# Minibinder mutations against a bacterial zinc ribbon protein

A cysteine, the second of an adjacent pair in a loop, is the most distinctive residue at this site on a bacterial zinc ribbon domain-containing protein. Beside its loop lie nonpolar strand residues and helices rich in acidic side chains.

Target: MMIKCDRCGHEGDGEEFRVIGNVMCCGPLVFRACPSCGNPVICDRQEMREEVENTARDISRRIEAAIQCGDASQARELLKDLSFLNQCLNLDAISDYVREKKREINRLERASASS

Starting design, a helical minibinder of 94 residues: SLKRKFILVVQLIIKAAARRPEIDADKGIDGALTILDVYMAAAGPGPSRERAARRFRRLARRVRRRIRRNPFSAREKKQMIIRLYQALIEAIRN

In silico complex, binder last:
Amino acid sequence: MMIKCDRCGHEGDGEEFRVIGNVMCCGPLVFRACPSCGNPVICDRQEMREEVENTARDISRRIEAAIQCGDASQARELLKDLSFLNQCLNLDAISDYVREKKREINRLERASASS
Amino acid sequence: SLKRKFILVVQLIIKAAARRPEIDADKGIDGALTILDVYMAAAGPGPSRERAARRFRRLARRVRRRIRRNPFSAREKKQMIIRLYQALIEAIRN
């Protein structure tokens, strides 16, 4: 299992990330600590993967809506939420999406400031 | 930010709980307390944060006692646990 810290970017095998808490209700979650910076990260135990994926899809729809409305601040906050969820999913497609949307939001903010 | 991340985690659990026909109430309460403990350790000391945490722990103990002493239905227990997780969000926001 590969985990990437959303705070400092440290990437490694799950055993490098010490377990600091277990939530056994409602689709178990495991909290681990980044070995480099101590940041808590989440790891689903596969039972919550569907809920995390559904939430990620909801967040991406809200990002698209925020961009369409020109709400760069909301879009940026939602991108942070999506990046956090992707540390659990570790999907390149989501990483690529976040990078592209960051560029799009930056263009929106520059265009507004130049007006 | 740390608060936003933990609030998102609690919201995920609420969504998962809502889809289940029933929840193990003791595991639900234990999970909420674990999330608070992990958050408090990561966030560091703060008198306002510590007061909010104590208040939440008292609430969790009251919920556990009510559930143990009363013949609530599975649906009622689920809603009590969901409300507890909603209160956890407010404790983290403090």
């Amino acid at each position: 299992m590969m985990i990437k810290c959303d705070r400092c970017g440290h990437e490694g095998d799950g055993e490098e990330f010490r377990v600091i808490g277990n939530v056994m209700c409602c689709g178990p979650l495991v909290f681990r600590a980044c070995p480099s910076c101590g940041n808590p990260v989440i790891c689903d135990r596969q039972e919550m993967r569907e809920e995390v994926e559904n939430t990620a899809r909801d967040i991406s729809r809200r990002i698209e809506a925020a961009i369409q409305c020109g709400d760069a601040s909301q879009a940026r906050e939602l991108l942070k939420d999506l990046s956090f969820l992707n540390q659990c999913l570790n999907l390149d497609a989501i990483s690529d999406y976040v990078r592209e949307k960051k560029r799009e939001i930056n263009r929106l903010e520059r265009a507004s400031a130049s007006s | 930010s740390l608060k936003r991340k933990f609030i998102l985690v609690v919201q995920l659990i609420i969504k998962a709980a809502a889809r289940r026909p029933e929840i193990d109430a003791d595991k639900g309460i234990d999970g909420a307390l674990t999330i608070l403990d992990v958050y408090m350790a990561a966030a560091g000391p703060g008198p306002s944060r510590e007061r909010a945490a104590r208040r939440f722990r008292r609430l969790a103990r009251r919920v556990r006692r009510r559930i143990r002493r009363n013949p609530f239905s599975a649906r009622e227990k689920k809603q009590m646990i969901i409300r507890l997780y909603q209160a956890l969000i407010e404790a983290i926001r403090n």

All structures, and every gain, loss or tie in binding, are computed rather than measured. Each step mutates the baseline, meaning the best binder so far.

## Step 1: Leu8 to His, Ala17 to Gly

In the binder's first helix, Leu8 rests on target Asp81, Phe84 and Leu85, and Ala17 on Cys26. The variant likely binds on par with the baseline, which stays. His8 trades the nonpolar contacts for a hydrogen bond to target Asp81, perhaps an even exchange, while Gly17 only grazes Cys26.

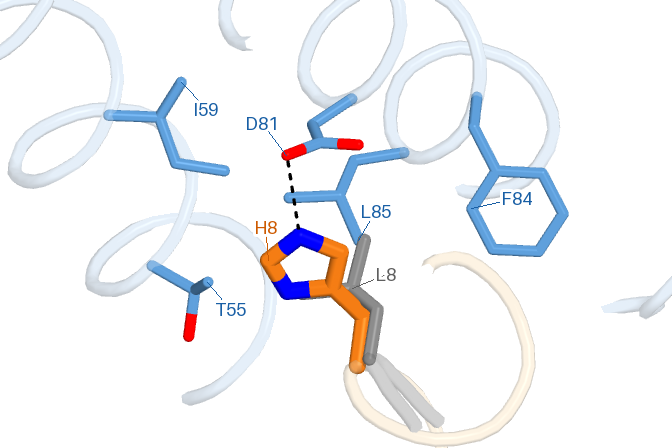
Leu8 to His near target Asp81, Phe84 and Leu85, with the old side chain gray, the new one orange and target residues blue. Here and below, any dashes link polar atoms that lie close in one sampled model; only those that persist from model to model count as bonds in the text.

## Step 2: Ala17 to His, Ala42 to Leu, Tyr85 to His

Ala17 touches target Cys26, second-helix Ala42 touches Pro40, and fourth-helix Tyr85 brushes Val23 and Cys25. Next to the baseline, the variant is predicted to bind worse and is dropped. His17 adds target Cys25, Leu42 keeps Pro40, and His85 has no lasting contact. Binder Arg4 loses its salt bridge to target Glu77, so the larger side chains may nudge the first helix.

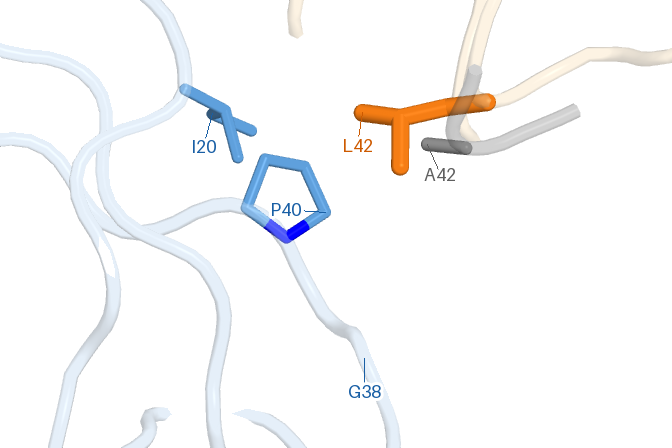
Ala42 to Leu near target Ile20, Gly38 and Pro40.

## Step 3: Lys5 to Leu, Gly31 to Phe, Val38 to Ile

Lys5 makes polar contacts with target Asp6, Asn39 and the Pro40 backbone, and lies against Phe84. In the second helix, Gly31 skims target Val23, and Val38 meets Ile20 and Phe31. The variant shows sharply reduced predicted binding and is discarded. No reliable pose emerges. Added bulk may crowd the target's strands, but the cause is unresolved.

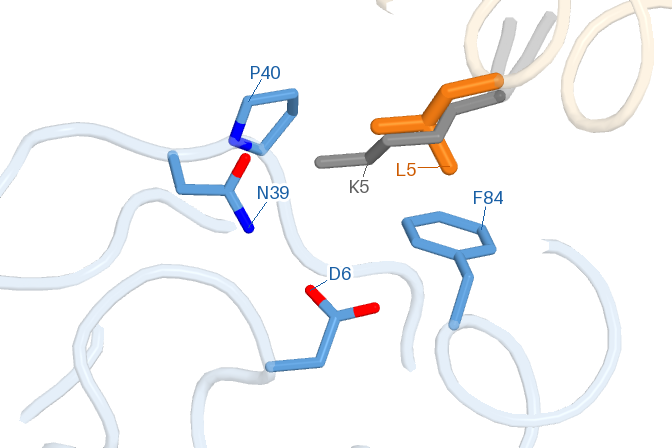
Lys5 to Leu near target Asp6, Asn39, Pro40 and Phe84.

## Step 4: Arg19 to Tyr, Arg20 to Lys

Arg19 forms a salt bridge with target Glu51, and Arg20, in the following loop, touches Cys26. Binding is likely level with the baseline, which stands. Both new side chains keep those partners, though Tyr19 cannot form the bridge, and binder Lys15 loses its own to target Asp58. These charge pairs seem dispensable here.

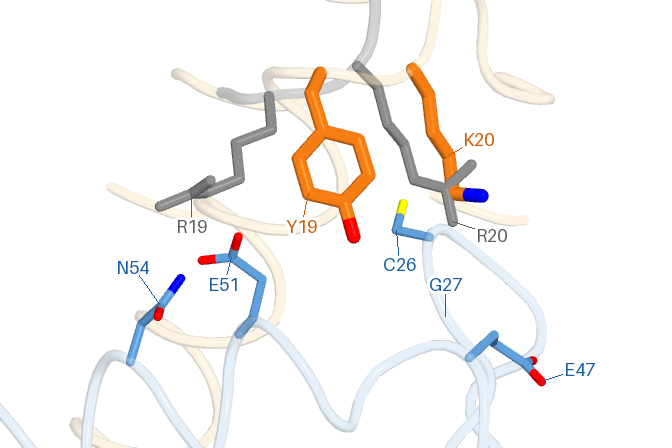
Arg19 to Tyr and Arg20 to Lys near target Cys26 and Glu51.

## Step 5: Ile35 to Glu, Tyr85 to Phe

Second-helix Ile35 covers target Val23 and Phe31, while Tyr85 is peripheral. Against the baseline, the variant is predicted to bind far worse and is set aside. Glu35 hardly reaches target Gly21 and Phe31, and Phe85 grazes Cys26. A carboxylate facing a nonpolar patch is the likelier problem, since it is costly to strip of water.

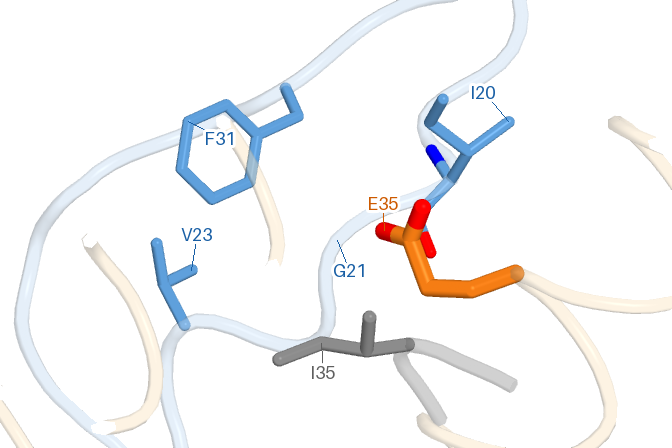
Ile35 to Glu near target Val23 and Phe31.

## Step 6: Phe6 to Gly, Val38 to Ala

Phe6 sits on target Phe31 and Pro40, and Val38 on Ile20 and Phe31. The variant shows a large drop in predicted binding and is not kept. Its placement is uncertain. Shrinking both side chains probably uncovers target Phe31, and glycine may also loosen the helix.

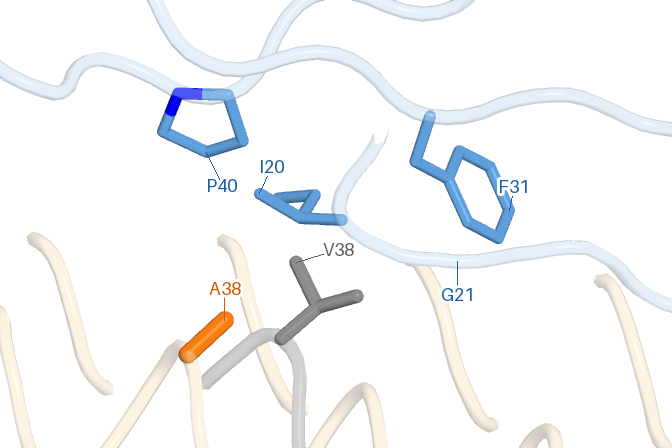
Val38 to Ala near target Ile20, Phe31 and Pro40.

## Step 7: Lys15 to Arg, Lys27 to Ala

Lys15 hydrogen-bonds to target Thr55 and pairs with Asp58, while second-helix Lys27 touches Cys25. The binder is likely as tight as the baseline, which remains. Arg15 preserves both polar interactions and Ala27 still reaches target Cys25, which may explain the tie.

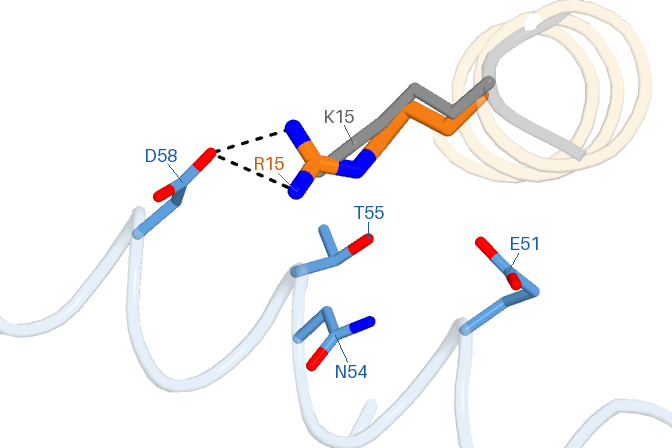
Lys15 to Arg near target Thr55 and Asp58.

## Step 8: Phe6 to Leu, Leu12 to Ile, Ala17 to Asp

Phe6 contacts target Phe31 and Pro40, Leu12 contacts Val52 and Thr55, and Ala17 contacts Cys26. Compared with the baseline, modelled binding is far worse, so the mutations are dropped. Ile12 adds target Met48 and Glu51, but Leu6 loses Pro40 and Asp17 scarcely meets the cysteines. Polar contacts also break along the first helix, suggesting a poorer overall fit.

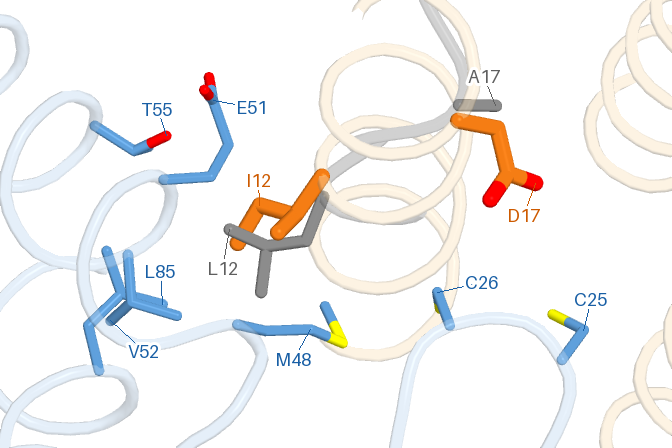
Leu12 to Ile and Ala17 to Asp near target Cys26, Val52 and Thr55.

## Step 9: Leu2 to Gln, Lys15 to Arg, Arg75 to Glu

Leu2 leans on target Pro40, Lys15 engages Thr55 and Asp58, and fourth-helix Arg75 has no stable partner on the target. The variant shows improved predicted binding and becomes the baseline. Gln2 hydrogen-bonds to target Asn39, Arg15 keeps lysine's partners, and Glu75 stays clear. The amide pairing may help, though no mutation is isolated.

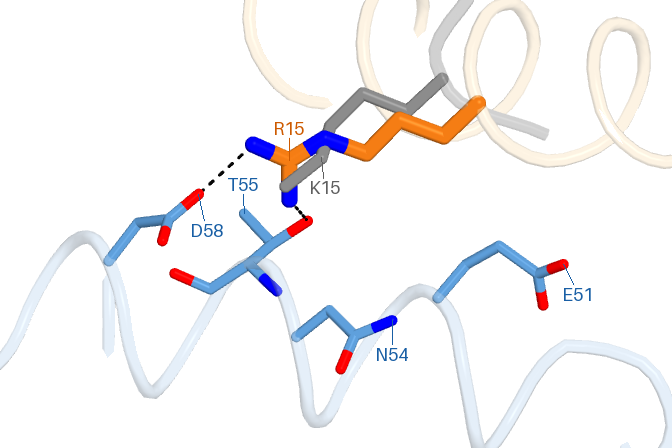
Lys15 to Arg near target Glu51, Thr55 and Asp58.

## Step 10: Phe6 to Tyr, Ile13 to Val, Arg15 to His

Phe6 meets target Phe31 and Pro40, Ile13 spans Val23, Cys26 and Leu29, and Arg15 holds Thr55 and Asp58. The binder is likely looser than the baseline, which stays. Tyr6 retains only target Pro40, Val13 only Val23, and His15 loses both polar bonds. Histidine, shorter and mostly neutral, plausibly suits this acidic helix poorly.

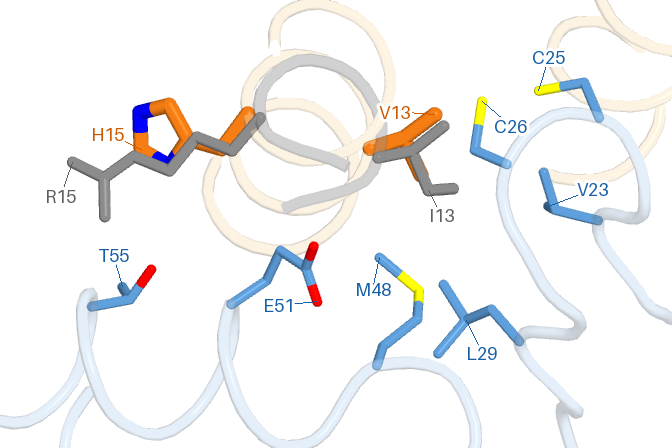
Ile13 to Val and Arg15 to His near target Val23, Cys26 and Thr55.

## Step 11: Lys5 to Asn, Ile23 to Val

Lys5 engages target Asp6, Asn39, Pro40 and Phe84, while loop residue Ile23 brushes Cys25 and Cys26. Next to the baseline, the variant is predicted to bind better, and both mutations carry forward. Asn5 keeps only target Phe84, and Val23 settles against Cys26. The loop may fit more snugly, and lysine's polar bonds appear unnecessary.

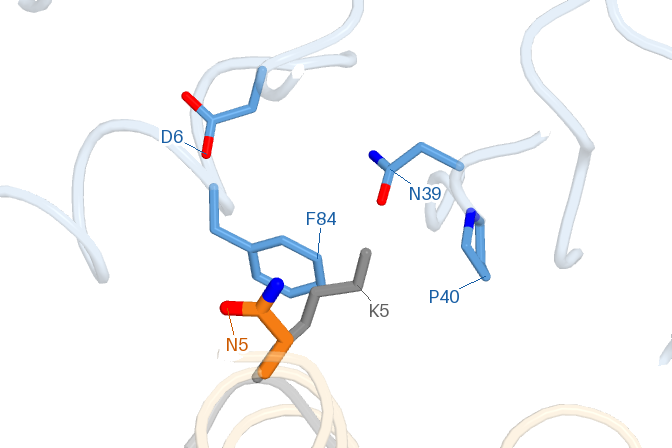
Lys5 to Asn near target Asp6, Asn39, Pro40 and Phe84.

## Step 12: Ile13 to Tyr, Arg15 to His

Ile13 touches target Cys26 and Leu29, and Arg15 now bonds with Glu51 and Thr55. The variant shows reduced predicted binding and is dropped. Tyr13 spreads across the target's cysteine loop and hydrogen-bonds to the Gly27 and Leu29 backbone, while His15 only skims Glu51. Losing arginine may outweigh the new contacts, or tyrosine may be too large.

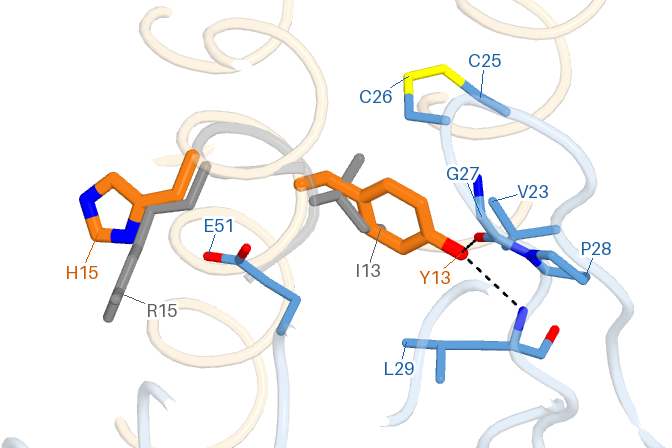
Ile13 to Tyr and Arg15 to His near target Cys26, Gly27, Leu29 and Glu51.

## Step 13: Leu8 to Lys, Val23 to Phe

Leu8 lies on target Asp81, Phe84 and Leu85, and binder Val23 on Cys26. Binding is likely far looser than in the baseline, which stands. Lys8 pairs with target Asp81 but leaves Leu85 and approaches the positive Arg62. That repulsion may contribute, as may the bulk of Phe23 against both cysteines.

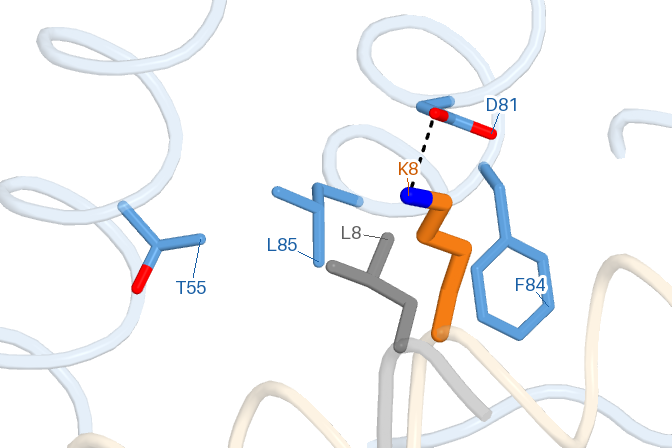
Leu8 to Lys near target Asp81, Phe84 and Leu85.

## Step 14: Phe6 to Leu, Leu12 to Met

Phe6 rests on target Phe31 and Pro40, and Leu12 on Glu51, Val52 and Thr55. Against the baseline, the variant is predicted to bind much worse and is discarded. Leu6 loses target Phe31, while Met12 extends to Phe31 and Leu85. The binder moves, bringing its Arg4 near target Arg62, so the reshaped side chains may be unseating the helix.

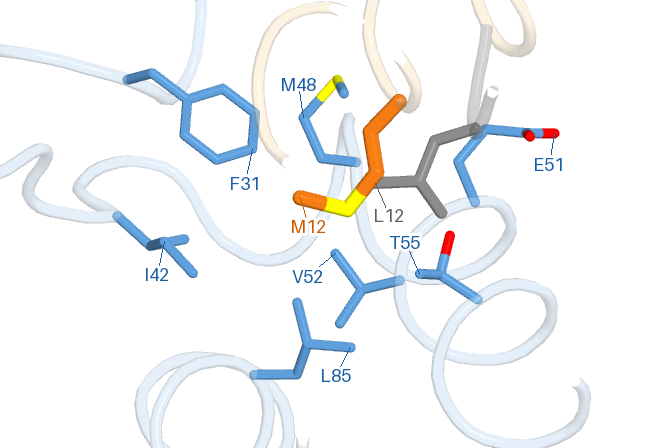
Leu12 to Met near target Phe31, Val52, Thr55 and Leu85.

## Step 15: Leu8 to Phe, Arg15 to Tyr, Val38 to Ala

Leu8 contacts target Asp81, Phe84 and Leu85, Arg15 bonds with Glu51 and Thr55, and Val38 touches Ile20, Phe31 and Pro40. The variant shows greatly reduced predicted binding and is not kept. Phe8 adds target Ile59, Tyr15 makes no polar bonds, and Ala38 retains only Ile20. The pose changes and binder Phe6 also leaves target Phe31, whose exposure is a plausible cost.

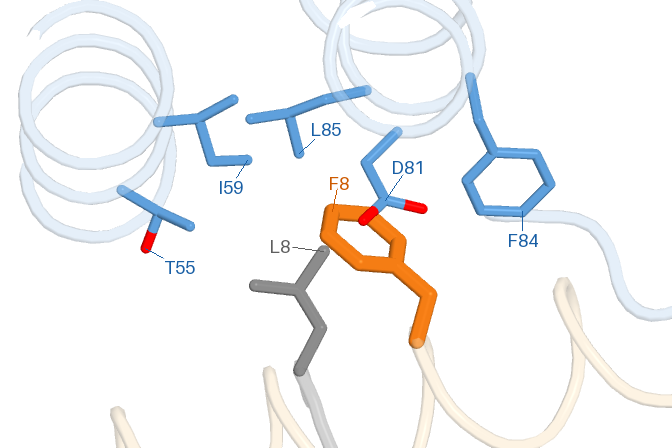
Leu8 to Phe near target Ile59, Phe84 and Leu85.

## Step 16: Phe6 to His, Ile13 to Val

Phe6 touches target Phe31 and Pro40, and Ile13 touches Cys26 and Leu29. The binder is likely tighter than the baseline and replaces it. His6 keeps a ring against target Phe31, Val13 only brushes the cysteine loop, and binder Arg19 gains a salt bridge to target Glu50. These contacts do not clearly explain the gain.

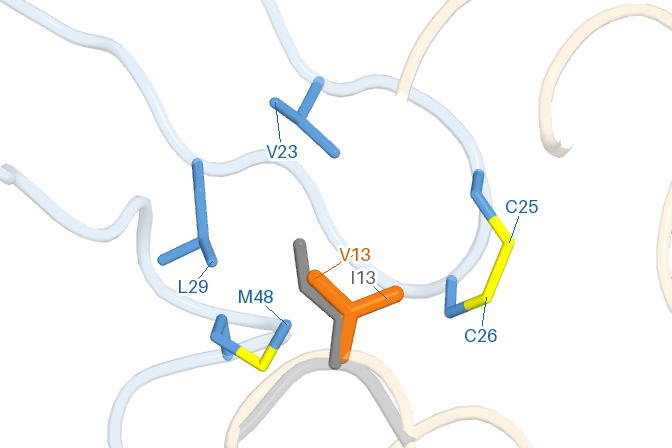
Ile13 to Val near target Val23, Cys25, Cys26 and Leu29.

## Step 17: Arg4 to Met, Arg15 to Lys, Ile35 to Leu

Arg4 lies against target Glu77 and pairs with Asp81. Arg15 bonds with target Glu51, Thr55 and Asp58, and Ile35 covers Val23 and Phe31. Next to the baseline, predicted binding is far worse, so the baseline stays. No dependable pose is found. Lys15 was tolerated earlier, which points tentatively to the lost charge at position 4 or the altered branching at 35.

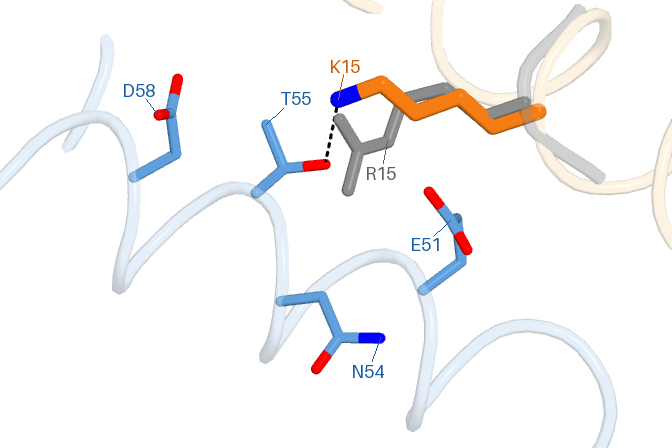
Arg15 to Lys near target Glu51, Thr55 and Asp58.

## What this target wants from a binder

The best design comes from step 16 and also carries the mutations of steps 9 and 11. It is predicted to bind far better than the start, with a confidently modelled interface.

Final design: SQKRNHILVVQLVIRAAARRPEVDADKGIDGALTILDVYMAAAGPGPSRERAARRFRRLARRVRRRIRRNPFSAEEKKQMIIRLYQALIEAIRN

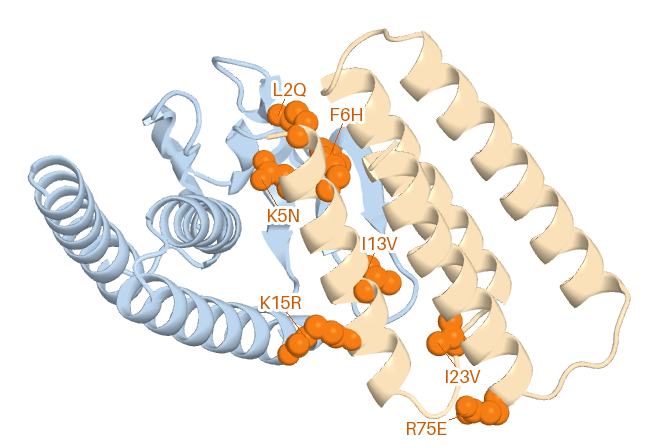
The final complex, with the target pale blue, the binder pale orange and side chains that differ from the start as orange spheres.

The predictions favor a core of medium-sized nonpolar side chains. Binder Val9, Ile35 and Val38 surround target Phe31, joined by a ring at position 6, histidine in the best design. Binder Leu8 and Leu12 cover the target's helices, though histidine appears tolerable at 8.

Around that core, they favor Arg4 facing target Asp81, arginine or lysine at 15 facing the acidic helix, and Gln2 beside target Asn39. Compact binder residues at 13, 17 and 23 suit the cysteine loop.

Predicted binding falls in variants with a charge at binder position 8, 17 or 35, alanine at 38, histidine or tyrosine at 15, or bulky rings against the cysteines. Because mutations always come in groups, each of these preferences is an inference.